The target is a DksA/TraR C4-type zinc finger domain-containing protein from Burkholderiales, and the sequence used here may be just one domain of it.

Target sequence: MRSLLRHRLDDLERRLLDMSQTIDVLLRESAGDSASGWTARDSVPRSRTVETALSEVRTALARFEDGSYGLCGTCGAPIEPERLASRPQVLRCRFCEQQG

The site combines a helical surface, including target residues R15, L16, M19, T22, I23, L26 and L27, with a loop around S47 and the start of the helix that follows it. The binder is a nanobody (VHH) of 114 residues, numbered sequentially along the chain with no antibody numbering scheme.

Starting design: QVQLQESGGGLVQAGGSLRLSCAASGSISDISFMGWYRQAPGKQREFVAISDDDGSIYAGSVKGRFTISRDNAKNTVYLQMNSLEPEDTAVYYCNVKTLEGDYWGQGTQVTVSA

The predicted pose of the binder on its target:
């Protein structure tokens, strides 16, 4: 189970990086301005949505390295198994996520 | 597994407006970009506009004239095309980019007469 979740996270990171590169190509080939909500970083505009998702995945991967994967980042309780099964990158339990 | 339904194409005089719609059904991941490409006869397909939840990108040739928008509740992307020119004549294709792959509509013809 946990090694399957690790592999899913690795694959998700790769897909998010590929998507980010696709958007970068479109931005470089366009003659127009970026829309609001997308940011430039090191002269390469990026989607905030993709950047946030990538950060979430990388944090989950880091938790595999330090042994804390599956624990809520806010309260320390185990994250619901069904949440991890559907979204292995989730970092907080349902309770803490609802608190905002 | 994503199905795309395009509508709104047609014939319009130069200076006129059209609004294209594309409804997506099936499984769409939380991360997706919905947009439009177009292909004129004898030319390569070219990018028109793309959007996610945060923003949008436009090709330089349509900037200021075209506006892309999304209705996430309906999984629908729209392209409002104003100040149309004969050079905008093309088949317009809906495109949805997801983490699982790219999906394309069948295309809708837009014809702008002088």
């Amino acid at each position: 189970m946990r090694s399957l979740l690790r592999h899913r996270l690795d694959d998700l990171e790769r897909r998010l990086l590929d998507m980010s590169q696709t958007i970068d190509v479109l931005l470089r080939e366009s003659a127009g301005d970026s829309a609001s909500g997308w940011t430039a970083r090191d002269s390469v505009p990026r989607s905030r949505t993709v950047e946030t998702a990538l950060s979430e995945v990388r944090t989950a991967l880091a938790r595999f390295e330090d042994g804390s994967y599956g624990l809520c980042g806010t309260c320390g309780a185990p994250i619901e198994p069904e949440r991890l099964a559907s979204r292995p990158q989730v970092l907080r339990c349902r309770f803490c996520e609802q608190q905002g | 597994q994503v199905q795309l339904q395009e509508s709104g194409g047609g014939l319009v005089q130069a200076g006129g407006s059209l609004r294209l719609s594309c409804a997506a059904s099936g499984s769409i991941s939380d991360i997706s970009f919905m947009g439009w490409y177009r292909q004129a006869p004898g030319k390569q397909r070219e990018f028109v506009a793309i959007s996610d939840d945060d923003g949008s990108i436009y090709a330089g040739s349509v900037k200021g004239r075209f506006t892309i928008s999304r209705d996430n509740a309906k999984n629908t992307v729209y392209l409002q095309m104003n100040s149309l020119e004969p050079e905008d004549t093309a088949v317009y294709y809906c495109n949805v980019k997801t983490l699982e792959g790219d999906y394309w509509g069948q295309g809708t013809q837009v014809t702008v007469s002088a």

All structures and outcomes described here come from a structure prediction model, and real binding may differ. Each mutant is made from the working design, meaning the best so far, and compared with it. Mutations are always in the binder.

## Mutant 1: Y58Q

Y58Q in CDR2 leaves predicted binding about the same. The tyrosine only grazes target S30, whereas the glutamine mutant makes hydrogen bonds involving backbone atoms with target S30 and S34. Binder S56 also gains a backbone-to-backbone hydrogen bond with target S36. These bonds may add little because exposed polar groups are already well satisfied by water. The starting design remains the working design.

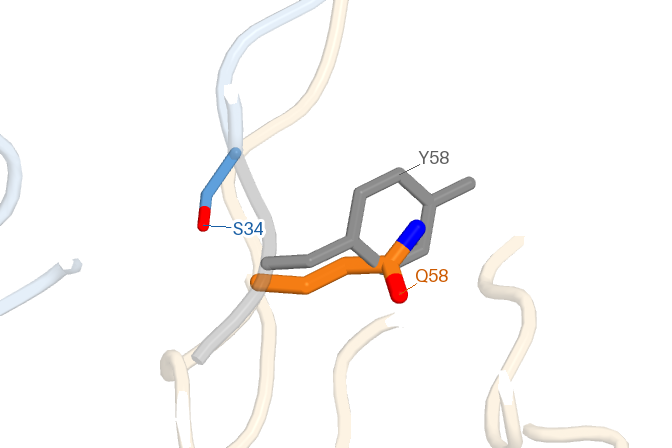
Y58Q near target S34, with the old side chain in gray, the new one in orange and target residues in blue. Each close-up shows one of several predicted models, with close polar atoms joined by dashes; the text counts only contacts that most of the models share.

## Mutant 2: F33I and D54S

With F33I in CDR1 and D54S in CDR2, the calculation shows no real preference. Binder F33 touches target M19, I23, W38, S47 and V50, and the smaller isoleucine keeps only M19 and I23. Binder D54 lies against target R48 and hydrogen bonds to T49, while serine rests on S47 and bonds to the R48 backbone. The binder shifts, and its L99 loses target R15 and M19. The separate effects of the mutations are unknown, and neither is kept.

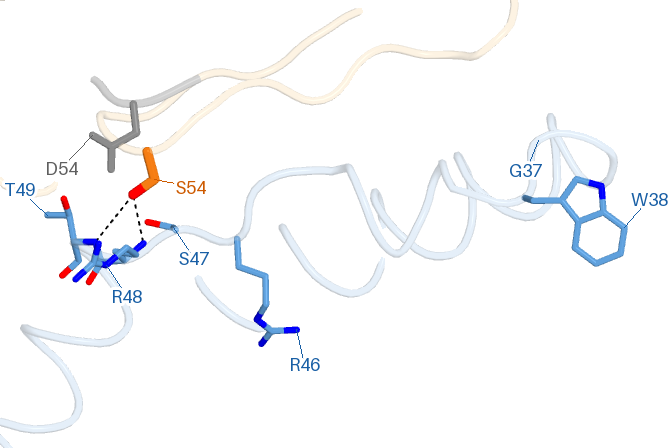
D54S with target W38, R46, S47, R48 and T49.

## Mutant 3: D52E

The CDR2 mutant D52E is about as likely to bind as the working design, by the model. Aspartate touches target W38 and hydrogen bonds to W38 and S47. Glutamate carries the same charge on a longer arm and, with the binder repositioned, bonds to S47 and T49 while lying against S47. This looks like an even trade of polar partners, and D52 stays.

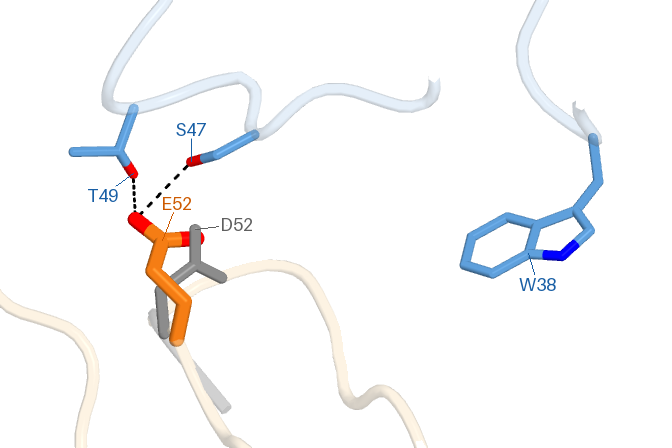
D52E beside target W38, S47 and T49.

## Mutant 4: I57Y

I57Y, also in CDR2, gives neither a better nor a poorer predicted binder. Isoleucine sits against target L27 and W38. Tyrosine keeps L27 and exchanges W38 for P45 as the binder settles into a different position. The ring apparently finds comparable nonpolar surface, and the mutation is not carried forward.

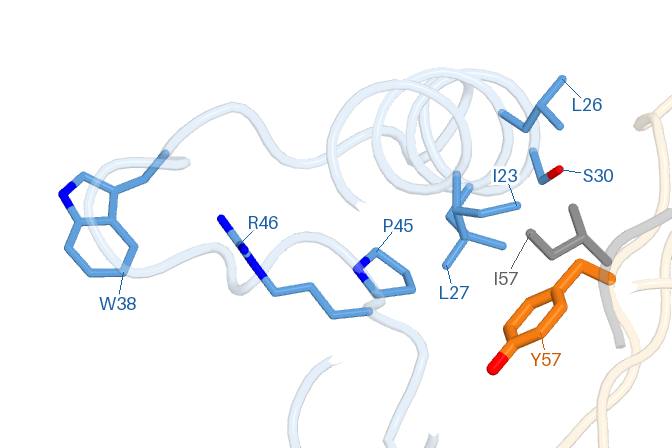
I57Y among target I23, L26, L27, W38 and P45.

## Mutant 5: D54R

Reversing a CDR2 charge with D54R makes little difference to the calculation. Arginine still touches target R48 and also lies along T49, but it gives up the aspartate's hydrogen bonds to T49 and brings a positive charge close to R48. Both changes would ordinarily be costs, so their lack of effect suggests that little depends on this side chain. The working design is unchanged.

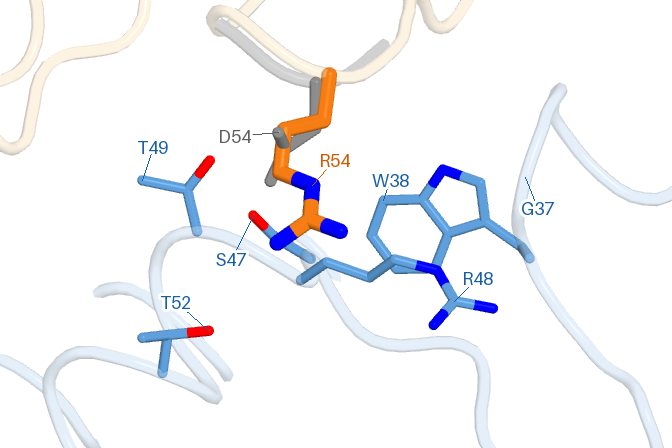
D54R next to target S47, R48 and T49.

## Mutant 6: I31E and G55W

I31E in CDR1, combined with G55W in CDR2, is level with the working design in predicted binding. Binder I31 contacts target M19 and A53. Glutamate keeps A53, exchanges M19 for T49 and forms a salt bridge with target R87. Binder G55 hardly reaches target S36 and W38, whereas tryptophan lies against I23 and S47.

The binder moves as well. Its I50 gains target I23, its T98 gains a backbone hydrogen bond with R15, its L99 trades R15 for L12, and its D54 loses the bonds to T49. Gains and losses may cancel, and both mutations are set aside.

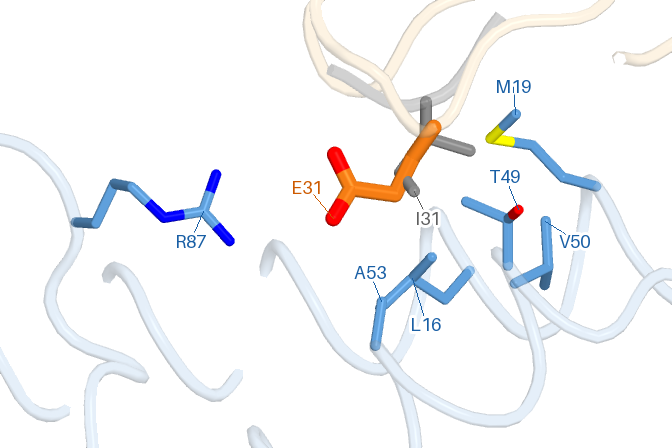
I31E with target M19, T49, A53 and R87.

## Mutant 7: E100D

E100D in CDR3 is neither favored nor disfavored by the calculation. Glutamate has only a marginal contact with target R15, and the shorter aspartate forms a salt bridge with it. An exposed ion pair often repays little more than the cost of displacing water and fixing the side chains, which may be the case here. E100 is retained.

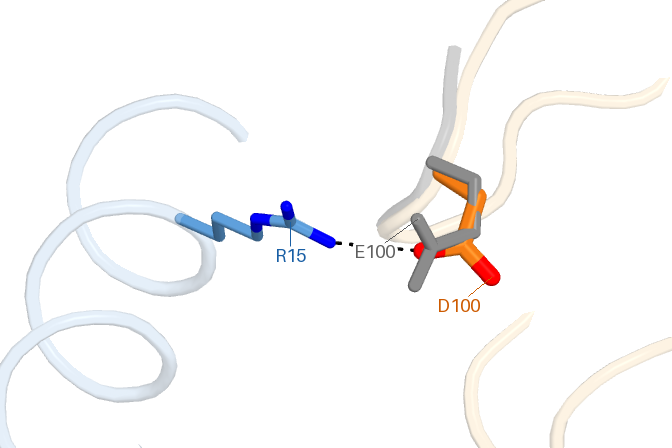
E100D and target R15.

## Mutant 8: I31P

I31P in CDR1 is a better predicted binder. Where isoleucine touches target M19 and A53, proline nestles among L16, T49, V50 and A53. Binder I50 and I57 both gain target I23, and I57 also reaches L26. In exchange, binder D54 loses a hydrogen bond to T49 and L99 loses R15 and M19.

The compact ring probably suits this largely nonpolar patch between helices, and its restricted backbone may help hold CDR1 in shape. I31P enters the working design.

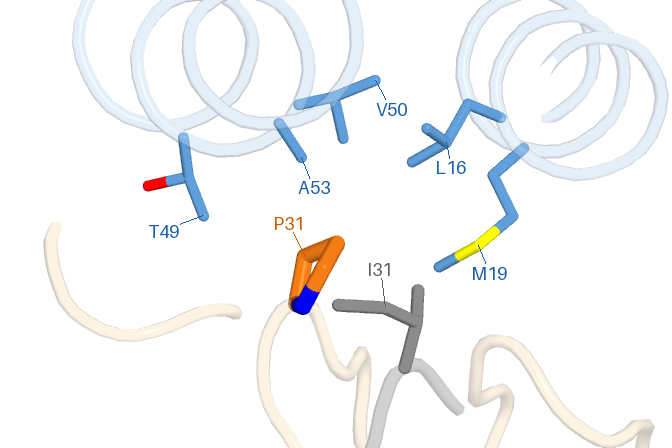
I31P among target L16, M19, T49, V50 and A53.

## Mutant 9: D52Y

The calculation favors D52Y in CDR2. In the working design, which now has P31, the aspartate does no more than brush target T49. Tyrosine lies against I23 and S47 and hydrogen bonds to the backbone of P45. Next door, binder D53 gains contact with S47 and hydrogen bonds to S47 and the R48 backbone. Binder I50 loses I23, and D102 loses a salt bridge with target R15.

A plausible reading is that the ring spans the space between helix and loop in a way that neither aspartate nor glutamate does, while helping D53 engage the loop. D52Y is carried forward alongside I31P.

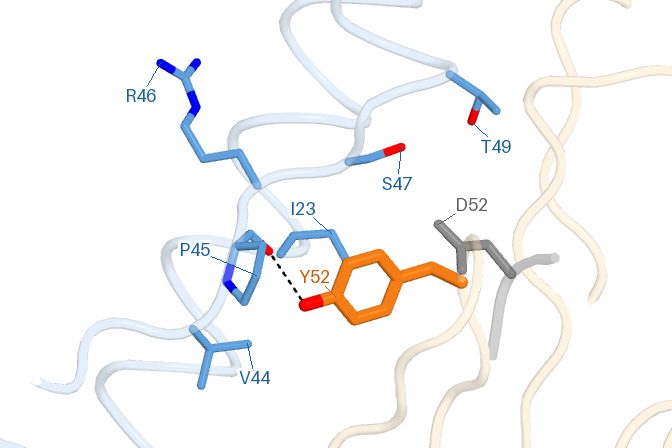
D52Y with target I23, P45, S47 and T49.

## Mutant 10: Y52R

With Y52R at the same CDR2 position, the design is less likely to bind, by the model. Arginine still touches target I23 but loses the contact with S47 and the hydrogen bond to P45. Binder D54 picks up S47 and the R48 backbone, and D102 regains its salt bridge with R15, without making up the difference. Length alone seems insufficient here, and a flexible, charged chain probably fills the space less well than a ring. Y52 stays.

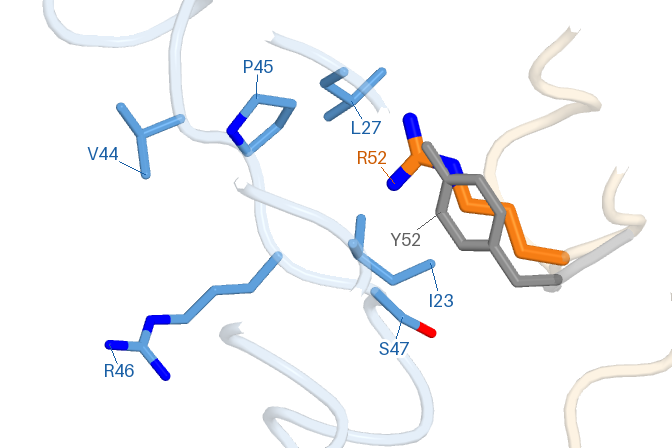
Y52R near target I23, P45, R46 and S47.

## Mutant 11: Y52F and G101Q

Pairing Y52F in CDR2 with G101Q in CDR3 leaves predicted binding essentially unchanged. Phenylalanine keeps target I23 and S47 but has no hydroxyl to bond with the P45 backbone. Position 101 makes a backbone hydrogen bond with target R15 as either glycine or glutamine, and binder D102 gains a salt bridge with R15. The ring at 52 thus seems to matter more than its hydroxyl, although the second mutation could mask a small loss. Neither is adopted.

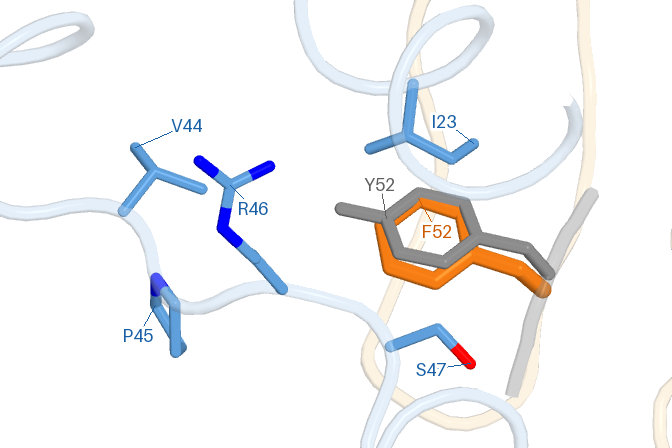
Y52F near target I23, P45 and S47.

## Mutant 12: D53Q

D53Q in CDR2 is disfavored by the calculation. The aspartate rests against target S47 and T49, hydrogen bonds to both, and bonds to the backbone of R48 and T49. Glutamine keeps only a contact with T49. Binder D54 takes over some bonding to S47 and R48, but this does not compensate.

A short carboxylate is well suited to accepting hydrogen bonds from the hydroxyls and backbone NH groups where a helix begins. The longer, neutral amide probably cannot match that geometry, and the working design keeps D53.

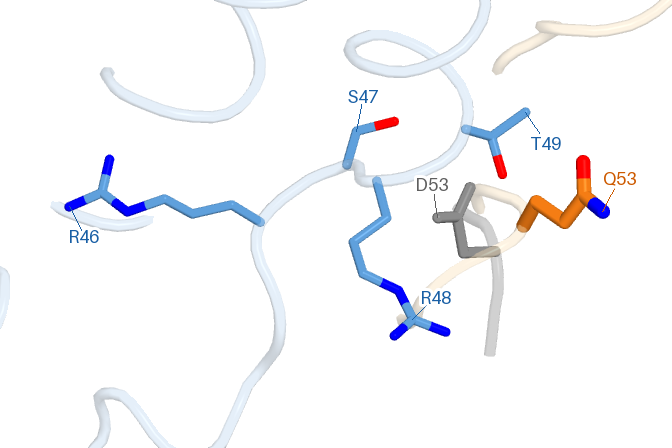
D53Q beside target R46, S47, R48 and T49.

## Mutant 13: F33V and D54G

F33V in CDR1 together with D54G in CDR2 makes binding more likely, by the model. Valine keeps the phenylalanine's contacts with target M19 and I23 and gives up S47 and V50. Binder D54 has no consistent target contact in the working design, and glycine only skims P45 and R46. Binder I50 replaces I57 against target I23, and D102 comes near the like-charged target D18.

The contacts do not readily explain the gain. Smaller residues may ease the fit around Y52 and D53, which were absent or less engaged when the similar F33I and D54S pair had no effect. Neither mutation can be credited alone, and both join the working design.

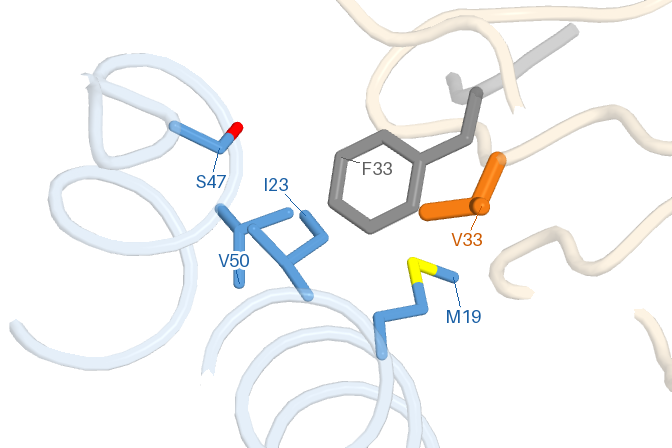
F33V with target M19, I23, S47 and V50.

## Mutant 14: E100H

For E100H in CDR3, predicted binding holds steady. The glutamate residue makes a backbone hydrogen bond with target R15, whereas histidine is scarcely in contact with it. Binder P31 also loses a contact with target M19. As with E100D, changing how this position meets R15 seems to matter little, so E100 remains.

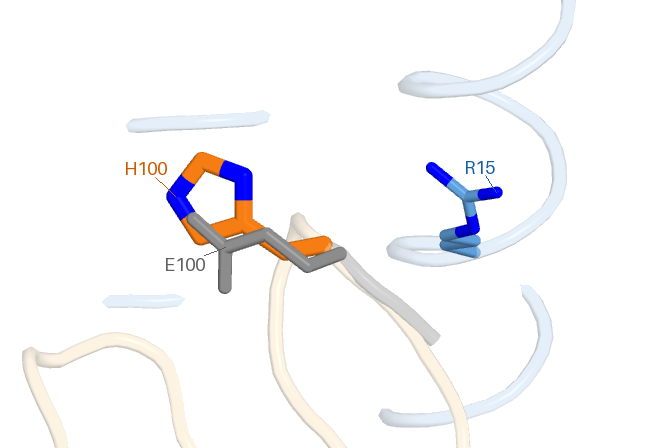
E100H and target R15.

## Mutant 15: I57L and G101A

I57L in CDR2 plus G101A in CDR3 yields a poorer predicted binder. Leucine touches target L26 and L27 just as isoleucine does, and position 101 only grazes R15 before and after. The contacts leave the decline unexplained. Altered branching at 57 or reduced backbone freedom at 101 could be responsible, and both mutations are dropped.

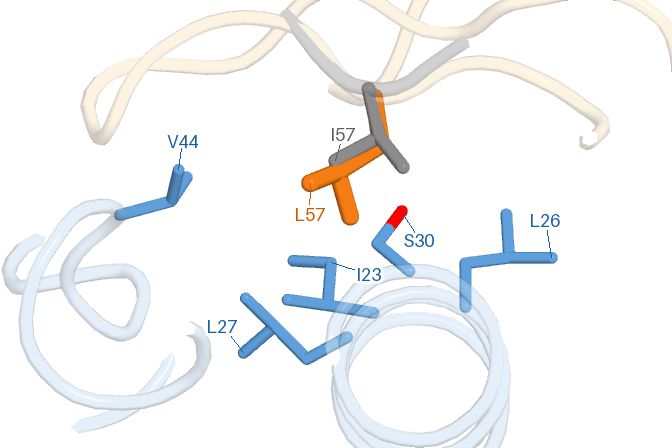
I57L among target I23, L26, L27 and S30.

## Mutant 16: K97W

The calculation strongly disfavors K97W in CDR3. Lysine lays its nonpolar stem against target M19 and T22 and forms a salt bridge with D18. Tryptophan touches the same residues but cannot pair with the charge. The disturbance also spreads, as binder P31 loses target L16 and both V33 and I50 lose I23. The bulky ring probably pushes the surfaces apart while leaving D18 without its partner. K97 is retained.

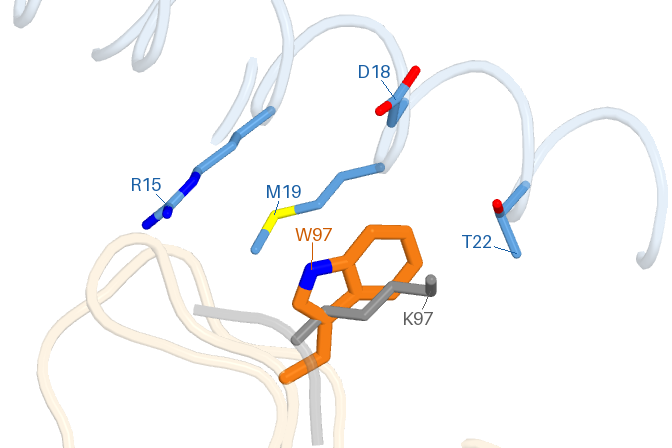
K97W with target R15, D18, M19 and T22.

## Mutant 17: I57L and K97L

Combining I57L in CDR2 with K97L in CDR3 gives a much poorer predicted binder. L57 again keeps target L26 and L27. L97 touches only M19, losing T22 and the salt bridge with D18. Binder V33 loses M19 and I50 loses I23, although Y58 gains a backbone hydrogen bond with target S30 and D102 moves away from D18.

Given the K97W result, loss of the lysine is the likelier main cause, but I57L may contribute. Neither mutation is kept.

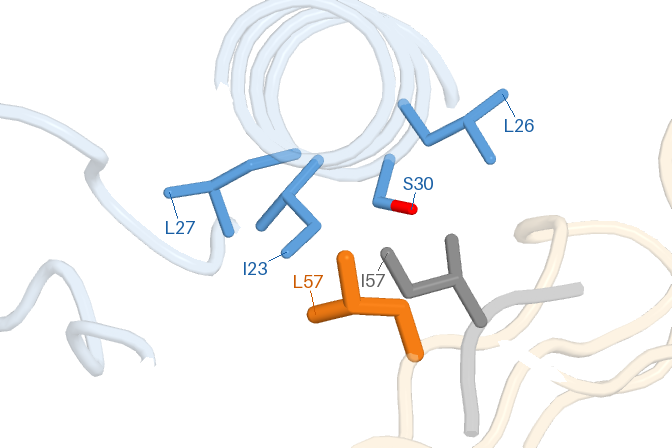
I57L beside target I23, L26, L27 and S30.

## The final design

The best design overall is mutant 13, which carries I31P, F33V, D52Y and D54G. It is a far better predicted binder than the starting design, and the model is confident in its interface.

Final sequence: QVQLQESGGGLVQAGGSLRLSCAASGSISDPSVMGWYRQAPGKQREFVAISYDGGSIYAGSVKGRFTISRDNAKNTVYLQMNSLEPEDTAVYYCNVKTLEGDYWGQGTQVTVSA

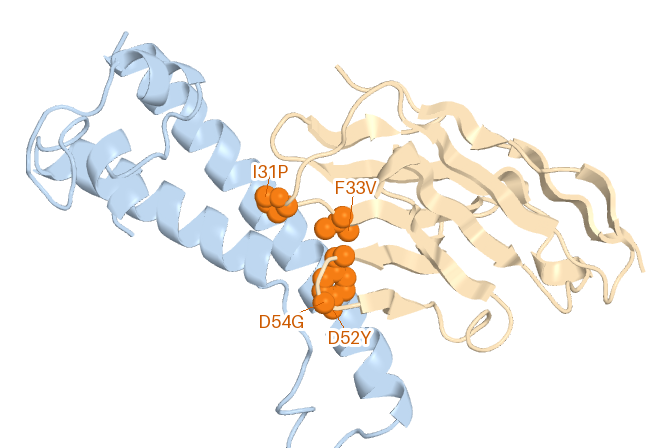
The whole final complex, with the target in pale blue, the binder in pale orange and side chains that differ from the start as orange spheres.

## What the predictions favor

The predictions favor close nonpolar coverage of the target's helices. Proline at binder position 31 fits among target L16, M19, T49, V50 and A53. Valine at 33 covers M19 and I23, though it is favored only as tested, together with glycine at 54. Binder F47, I50 and I57 cover the stretch from I23 to L27, and L99 meets L12 and L16. The roles of F47, I50 and L99 rest on their contacts alone.

Toward the target's loop, the model prefers an aromatic ring at 52, between I23 and S47, and aspartate at 53, bonded to S47, R48 and T49. At 97 it favors lysine, which offers both a nonpolar stem for M19 and T22 and a positive charge for D18.

The changes to avoid, by these predictions, are a hydrophobic replacement for K97, arginine at 52 and glutamine at 53. Leucine at 57 is suspect, but is never tested alone. Extra polar contacts around target R15, S30 and S34 bring no predicted benefit by themselves, so this target appears to reward a snug nonpolar fit held in place by well-positioned polar anchors.